A minibinder against the CRISPR-associated endoribonuclease Cas2

The target is Cas2 from Verrucomicrobiae, or a domain of it: MLYLITYDVPSTKAGDRRRARLAKHLEGLALRVQFSVFEMEAPPERLPGILANLEPLLDAKEDSLRIYPLCGACAGRAIHLGRKALYEHGPLLWW

The starting design is an 85-residue minibinder: GLYNYNIRLMMRRLRIKETGDELFKMNVYLNRDGKEIRAFIEILFKNGELKIQKLWSLDYGVELTESEKEMVIEVAIEAVKEVLQ

Structure prediction before any mutation:
């Protein structure tokens, strides 16, 4: 399953630190496609454990993080305008 | 396949448009005392060589032991070589 992950964290000193830790964590889970937008491919059964690791990184009152599941056909029809991506992507492989 | 089939791995293969070099981003799933832990490893393929760029735990509050890091590196390099052949 492909997931689109997006977040909104306030531009404060504490918020900047949370945003940096969140982005570092998400870099290991997903591909960063914009400053606060990541695309994660993961089995649906892994999602609860992923959420448990994300939740401590957020401030429940100030931060917002959203995850949208995308079907493969829908993901393939995504439209990209403006600045080109830095990478060409191959398929996700599992062992 | 992988070295011992006890290790699960997920790989993203990327090409850097500016240089043509390849970047491999992998999640490696380890067993520690009956619990699964996850590691992130990033390997750059440049000039025919593999170089480890990043390696850390994806579990909150967990650090990888030196033995776990060595295992992650070994299985990740094996997987990259399999894809490159």

All structures and binding outcomes described here are computed predictions, and none comes from an experiment.

The binder has a four-stranded sheet and a helix. Its first strand runs along the target's C-terminal segment, where binder Leu9, Met11, Arg15 and Lys17 form backbone hydrogen bonds with target Trp95, Leu93, Glu88 and Leu86, respectively. The other strands and a loop cover the target's helical surface around Lys24, Gly28, Arg46 and Asn53. Each mutant is made from, and compared with, the best design so far, called the reference. All mutations are in the binder.

1. M10P changes a first-strand methionine that rests against target Leu92 and Trp94. Predicted affinity decreases, and the starting design remains the reference. The mutant cannot be placed on the target with confidence. Proline lacks an amide hydrogen and fits poorly in a β-strand, so it probably disturbs the neighboring backbone pairing as well as removing a long nonpolar side chain.

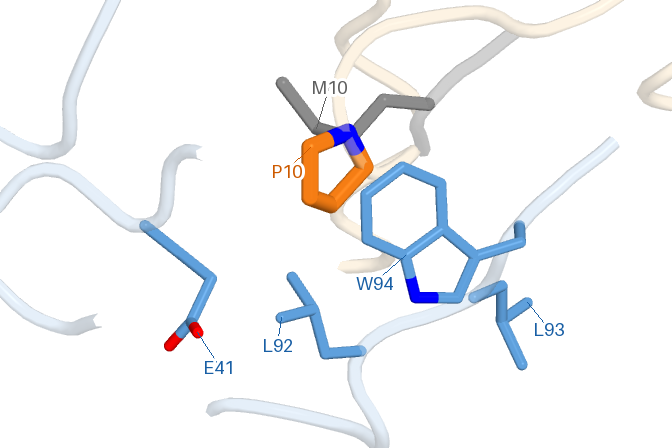
M10P near target Leu92, Leu93 and Trp94, with the old side chain in gray, the new one in orange and target residues in blue. Here and below, any dashes link polar atoms that lie close in one sampled model; a bond that most other predictions lack is treated as absent in the text.

2. F45Y adds a hydroxyl to a third-strand phenylalanine that has no persistent contact with the target. Predicted affinity is essentially unchanged, and the mutation is not kept. Tyr45 also stays clear of the target, which presumably leaves the hydroxyl nothing to contribute.

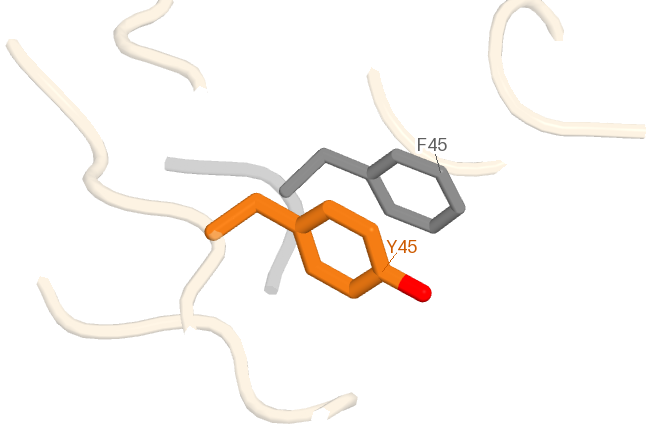
F45Y, with no target residue near enough to be drawn.

3. W56Y replaces the fourth-strand tryptophan lying against target Lys24. This is expected to enhance affinity, and the mutant becomes the reference. Tyr56 preserves the packing and adds a hydrogen bond to the Lys24 backbone, while binder Arg12 gains contact with target Leu31. Tyrosine seems to suit the site because it combines a flat face for the lysine's aliphatic chain with a well-placed donor.

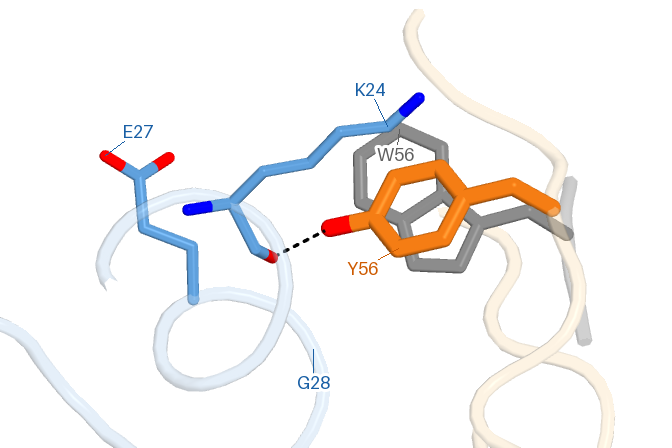
W56Y beside target Lys24, Glu27 and Gly28.

4. I16M/N27A alters the first-strand isoleucine touching target Tyr87 and the second-strand asparagine that hydrogen-bonds to the backbone of target Gly28. The pair is computed to be strongly unfavorable and is dropped. No reliable binding mode emerges. Alanine cannot make the side-chain hydrogen bond, and methionine lacks isoleucine's strand-favoring β-branch; either could be responsible.

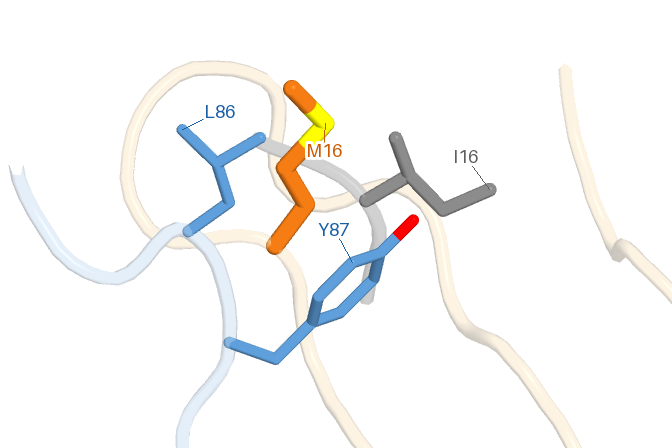
I16M near target Leu86 and Tyr87.

5. L14P/L58Y exchanges two leucines. Leu14, in the first strand, nestles among target Leu31, Tyr87 and His89, and Leu58, in a loop, meets target His25 and Gly28. Predicted affinity decreases sharply, so the reference stands. The complex is too uncertain for new contacts to be read. Another proline in the pairing strand is a plausible cause, although tyrosine might also crowd the target helix.

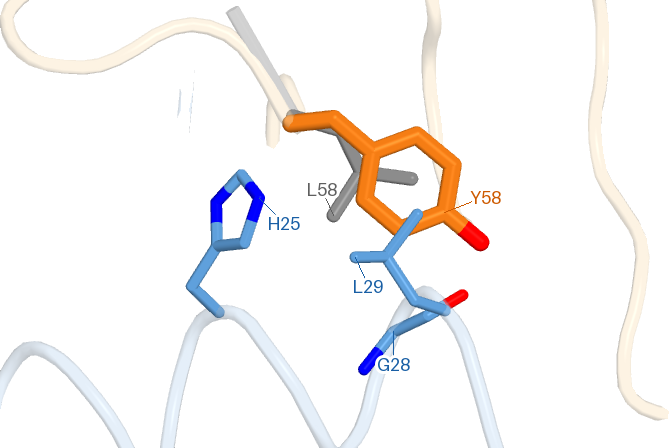
L58Y near target His25, Gly28 and Leu29, with the mutant superimposed on the reference pose.

6. F40L/K54R changes the third-strand phenylalanine covering target Gly28 and the fourth-strand lysine salt-bridged to target Glu27. The mutant scores far below the reference and is set aside. It adopts no well-defined position on the target. Arginine retains the charge, whereas leucine may cover the exposed backbone at a glycine less well than a flat ring, but this mutant cannot separate the two effects.

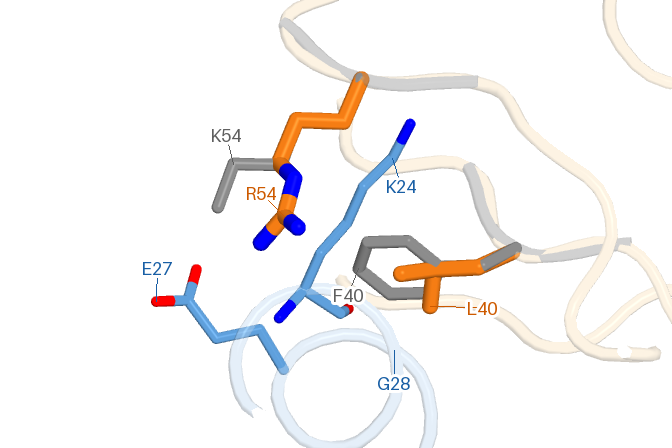
F40L/K54R near target Lys24, Glu27 and Gly28, overlaid on the reference pose.

7. R15Y/K17H replaces basic residues in and just beyond the first strand. Arg15 pairs through its backbone with target Glu88; Lys17 pairs with target Leu86 and lies against Leu86, Tyr87 and Glu88. The change is predicted to diminish binding greatly and is discarded. The docking becomes uncertain. Backbone bonds need no particular side chain, so the cost may lie in exchanging flexible, positive side chains for rings near an acidic residue.

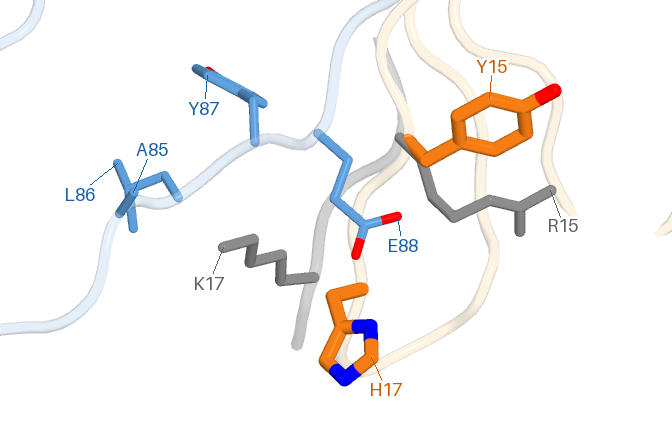
R15Y/K17H along target Leu86, Tyr87 and Glu88, with the mutant placed in the reference pose.

8. N31Y/E49K alters second- and fourth-strand residues, neither in regular contact with the target. Predicted affinity increases, and both mutations enter the reference. The new side chains remain off the interface. Binder Arg8 is no longer close to the like-charged target Arg46, but binder Arg12 loses its contact with target Leu31. These small shifts do not clearly explain the gain.

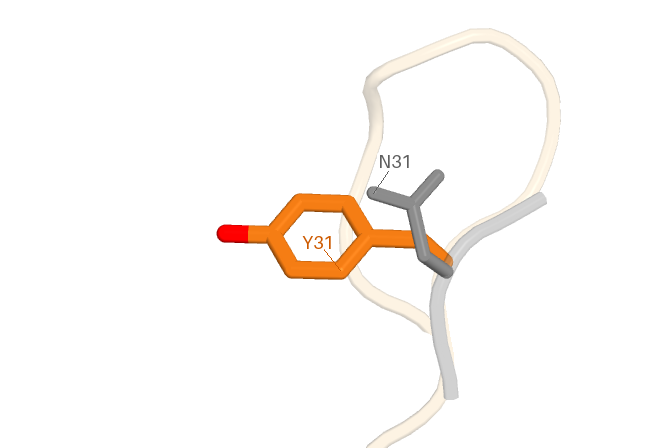
N31Y, which has no target residue close enough to show.

9. E18D/Q53E/K54R changes a loop glutamate and a fourth-strand glutamine, both away from the target, together with the lysine paired with target Glu27. The combination is computed to be favorable and is carried forward. Arg54 maintains the salt bridge, Asp18 and Glu53 make no lasting target contact, and binder Arg8 returns to the vicinity of target Arg46. The source of the gain is unclear, but arginine is evidently tolerated at position 54, which points to F40L as the likelier problem in mutant 6.

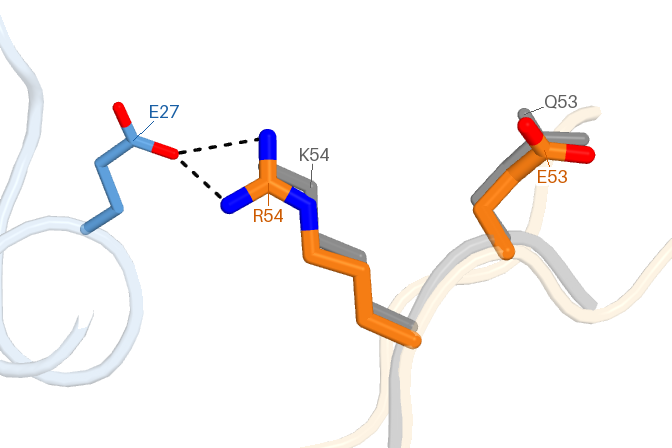
Q53E and K54R near target Glu27.

10. E53Q/Y56Q restores the noncontacting glutamine and replaces the tyrosine that lies against and hydrogen-bonds to target Lys24. A large reduction in affinity is expected, and neither mutation is retained. Gln56 only grazes Lys24, binder Asn27 loses its bond to target Gly28, and binder Arg38 approaches the like-charged target Arg46. Since earlier references carried Gln53, loss of the aromatic ring is the more probable cause.

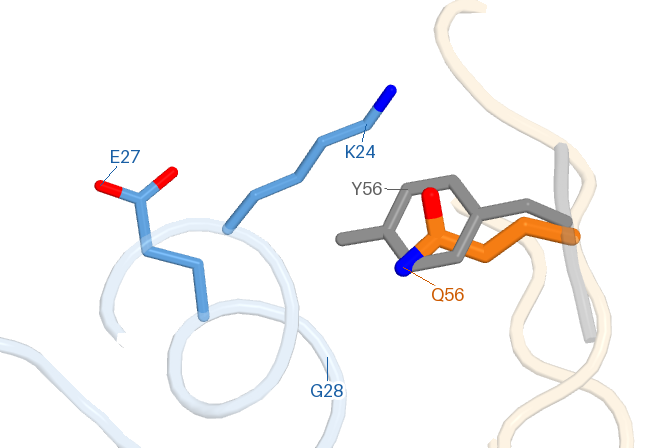
Y56Q beside target Lys24, Glu27 and Gly28.

11. K17E/A79M reverses the charge of the loop lysine, which pairs with target Leu86 and touches Tyr87 and Glu88, and enlarges a helix alanine next to target Trp95. This mutant scores well below the reference, which is kept. Its placement is unreliable. Glutamate could repel target Glu88, in keeping with the loss of positive charge in mutant 7, or methionine could overfill the space beside Trp95.

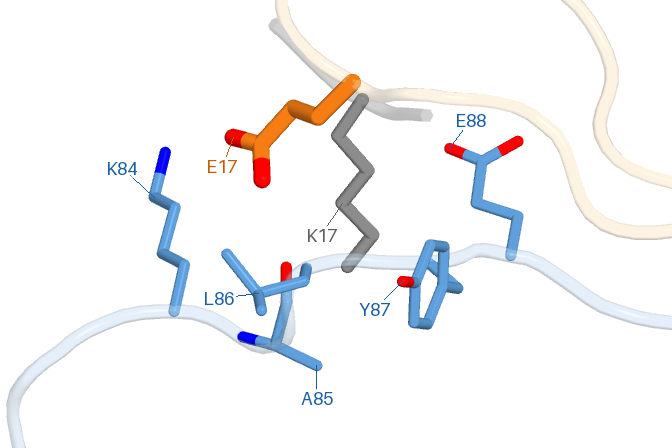
K17E near target Leu86, Tyr87 and Glu88, superimposed on the reference pose.

12. M10L/Y56H substitutes the methionine against target Leu92 and Trp94 and the tyrosine bonded to target Lys24. Predicted affinity decreases steeply, and the pair is abandoned. No dependable complex is obtained. Branched leucine may fit less well than flexible methionine, and histidine may be too short to reproduce tyrosine's hydrogen bond. Their separate costs are unknown.

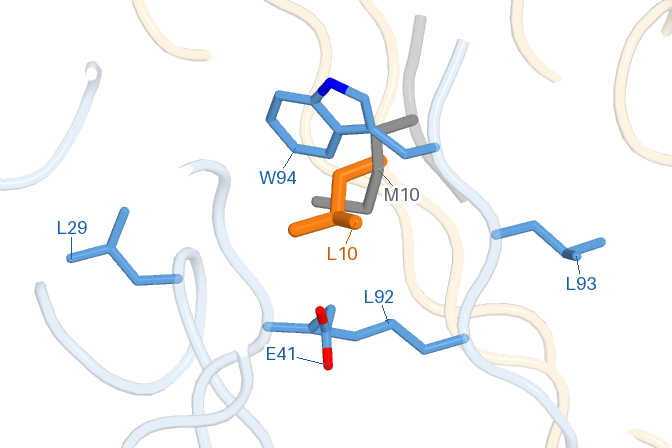
M10L near target Leu29, Leu92 and Trp94.

13. E36D/F40W alters two third-strand residues, the glutamate salt-bridged to target Arg46 and the phenylalanine over target Gly28. The result is computed to be highly unfavorable and is not adopted. The binder shifts: Asp36 loses the salt bridge, and Trp40 lies against target Leu31 and Val33 instead. Binder Arg12 gains a bond to the backbone of target Gly90, but binder Met11 and Leu14 lose their packing with target Leu93 and Leu31. Aspartate may be too short, the indole too large, or both.

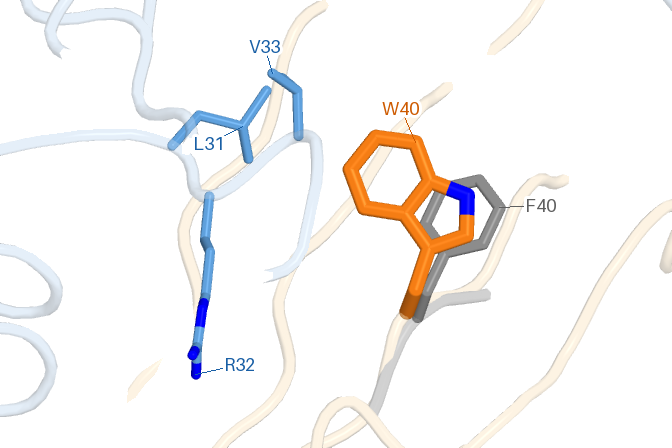
F40W near target Leu31, Arg32 and Val33, with the earlier binder laid onto the new pose.

14. Y60S shortens a loop tyrosine that lies across target Pro56 and Leu57 and whose backbone hydrogen-bonds to target Asn53. This is predicted to diminish binding markedly, so Tyr60 stays. Ser60 keeps the backbone bond but touches neither Pro56 nor Leu57. As the only mutation, it gives good evidence that covering this nonpolar patch matters.

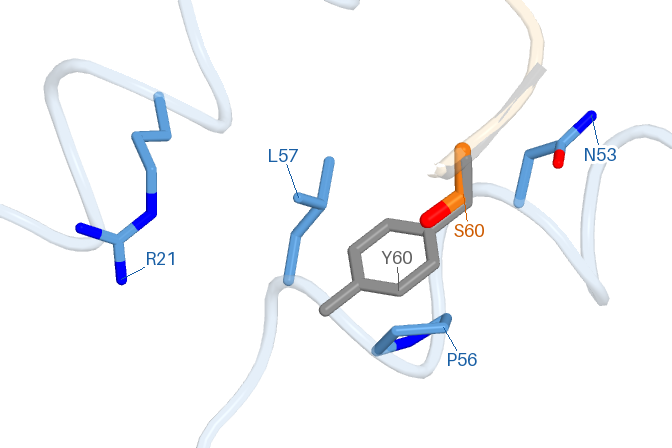
Y60S near target Asn53, Pro56 and Leu57.

15. I16V/R38S trims the isoleucine against target Tyr87 and a third-strand arginine touching target Leu29. The mutant scores above the reference and replaces it. Val16 still meets Tyr87, while Ser38 leaves the interface. Binder Tyr3 now touches target Trp95, and binder Arg12 and Lys25 hydrogen-bond to the backbones of target Glu41 and Glu27, respectively. Valine preserves the β-branch, and removing a positive charge near target Arg46 may let the sheet settle better, though neither mutation is tested alone.

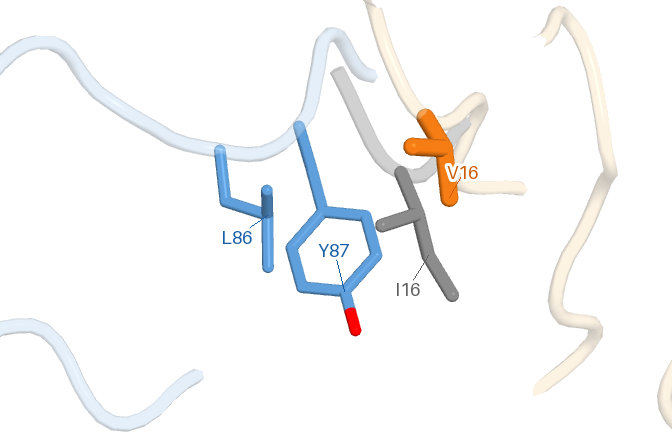
I16V near target Leu86 and Tyr87.

16. L23R/D59E changes a second-strand leucine at the fringe of target Tyr87 and a loop aspartate hydrogen-bonded to target Asn53. The pair is predicted to boost binding and joins the reference. Arg23 both lies against Tyr87 and hydrogen-bonds to it, Glu59 keeps the Asn53 bond, and binder Lys25 gains a bond to the backbone of target Ala30. Arginine's reach and polar tip offer a likely explanation, but Glu59 may contribute.

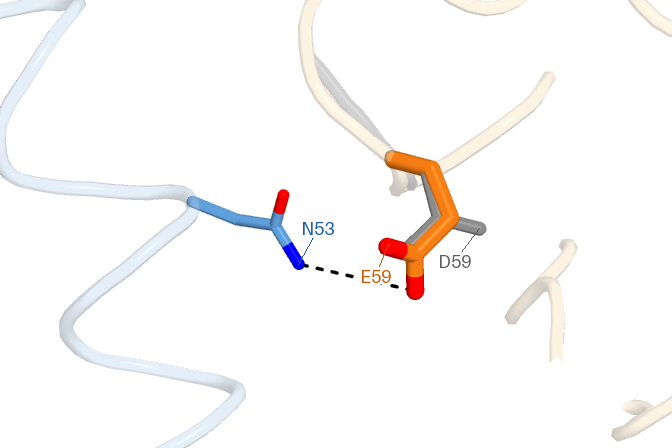
D59E beside target Asn53.

17. L2Y/Y60S replaces the N-terminal loop leucine touching target Trp95 and the tyrosine over target Pro56 and Leu57. It is expected to reduce affinity substantially and is not carried forward. Tyr2 and its neighbor Tyr3 both lose hold of Trp95, and Ser60 contacts only target Asn53. Binder Arg15 gains a salt bridge to target Glu88 and binder Glu82 settles against Trp95, apparently without compensating. Given mutant 14, Y60S could account for much of the loss.

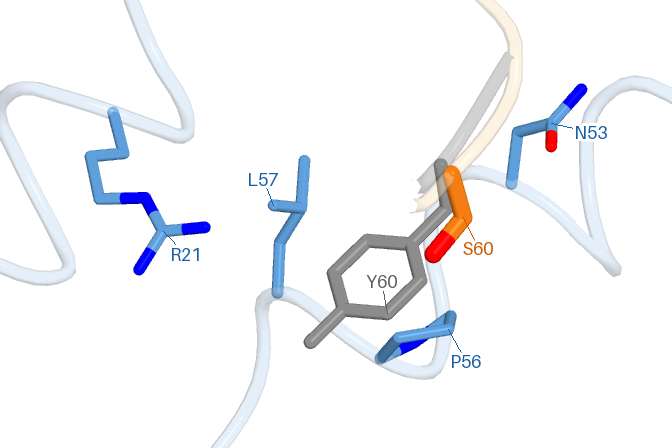
Y60S with target Asn53, Pro56 and Leu57 nearby.

18. R23Y/E36Q/Y60F alters the arginine bonded to target Tyr87, the glutamate paired with target Arg46, and the tyrosine over target Pro56 and Leu57. Predicted affinity decreases, leaving the reference in place. Phe60 keeps the tyrosine's contacts, but Tyr23 touches Tyr87 without a hydrogen bond, and Gln36 makes only a neutral hydrogen bond to Arg46. Binder Lys25 also loses its bond to target Ala30. The weakened polar contacts probably outweigh the gains, which include backbone pairing between binder Arg13 and target Gly90.

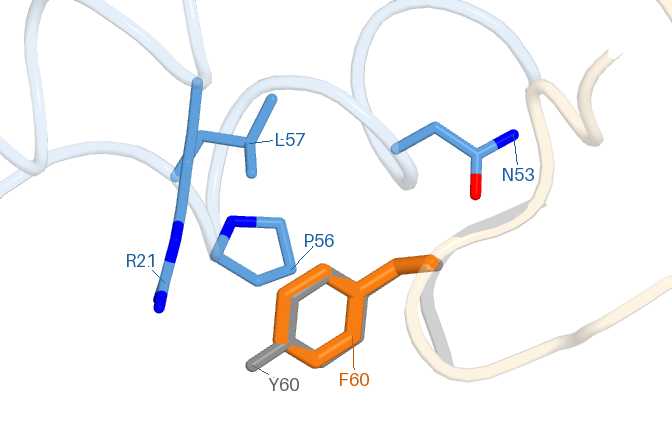
Y60F near target Asn53, Pro56 and Leu57.

The best design overall is mutant 16, which carries I16V/E18D/L23R/N31Y/R38S/E49K/Q53E/K54R/W56Y/D59E. Its interface is modeled with confidence, and its predicted affinity is far above that of the start.

Its sequence is: GLYNYNIRLMMRRLRVKDTGDERFKMNVYLYRDGKEISAFIEILFKNGKLKIERLYSLEYGVELTESEKEMVIEVAIEAVKEVLQ

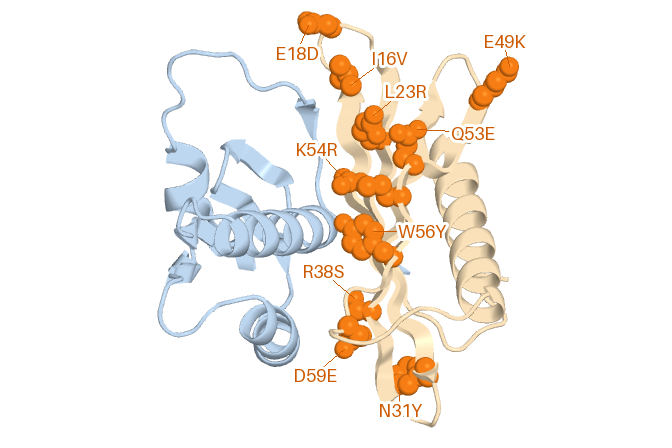
The final complex, with the target in pale blue, the binder in pale orange and side chains that differ from the start as orange spheres.

For this target, the predictions favor a regular, proline-free strand paired with the C-terminal segment from Leu86 to Trp95. Nonpolar side chains line this junction in the best design: binder Met10 against target Leu92 and Trp94, binder Leu14 and a β-branched residue at 16 against target Tyr87, and binder Leu2 and Ala79 beside target Trp95.

On the target's helices, the predictions favor aromatic rings of the right size. The firmest evidence, from single mutations, supports tyrosine at binder position 56, for packing and hydrogen bonding with target Lys24, and at 60, for covering target Pro56 and Leu57. Phenylalanine at binder position 40 appears to suit target Gly28 better than leucine or tryptophan.

The favored polar contacts rest on combined mutations and are less certain: binder Arg23 with target Tyr87, binder Asn27 with the target Gly28 backbone, binder Glu36 with target Arg46, and binder lysine or arginine at 54 with target Glu27. The predictions argue against small or nonaromatic replacements at binder positions 56 and 60, against shortening or neutralizing binder Glu36, and against giving up the positive charge of binder Lys17 beside target Glu88.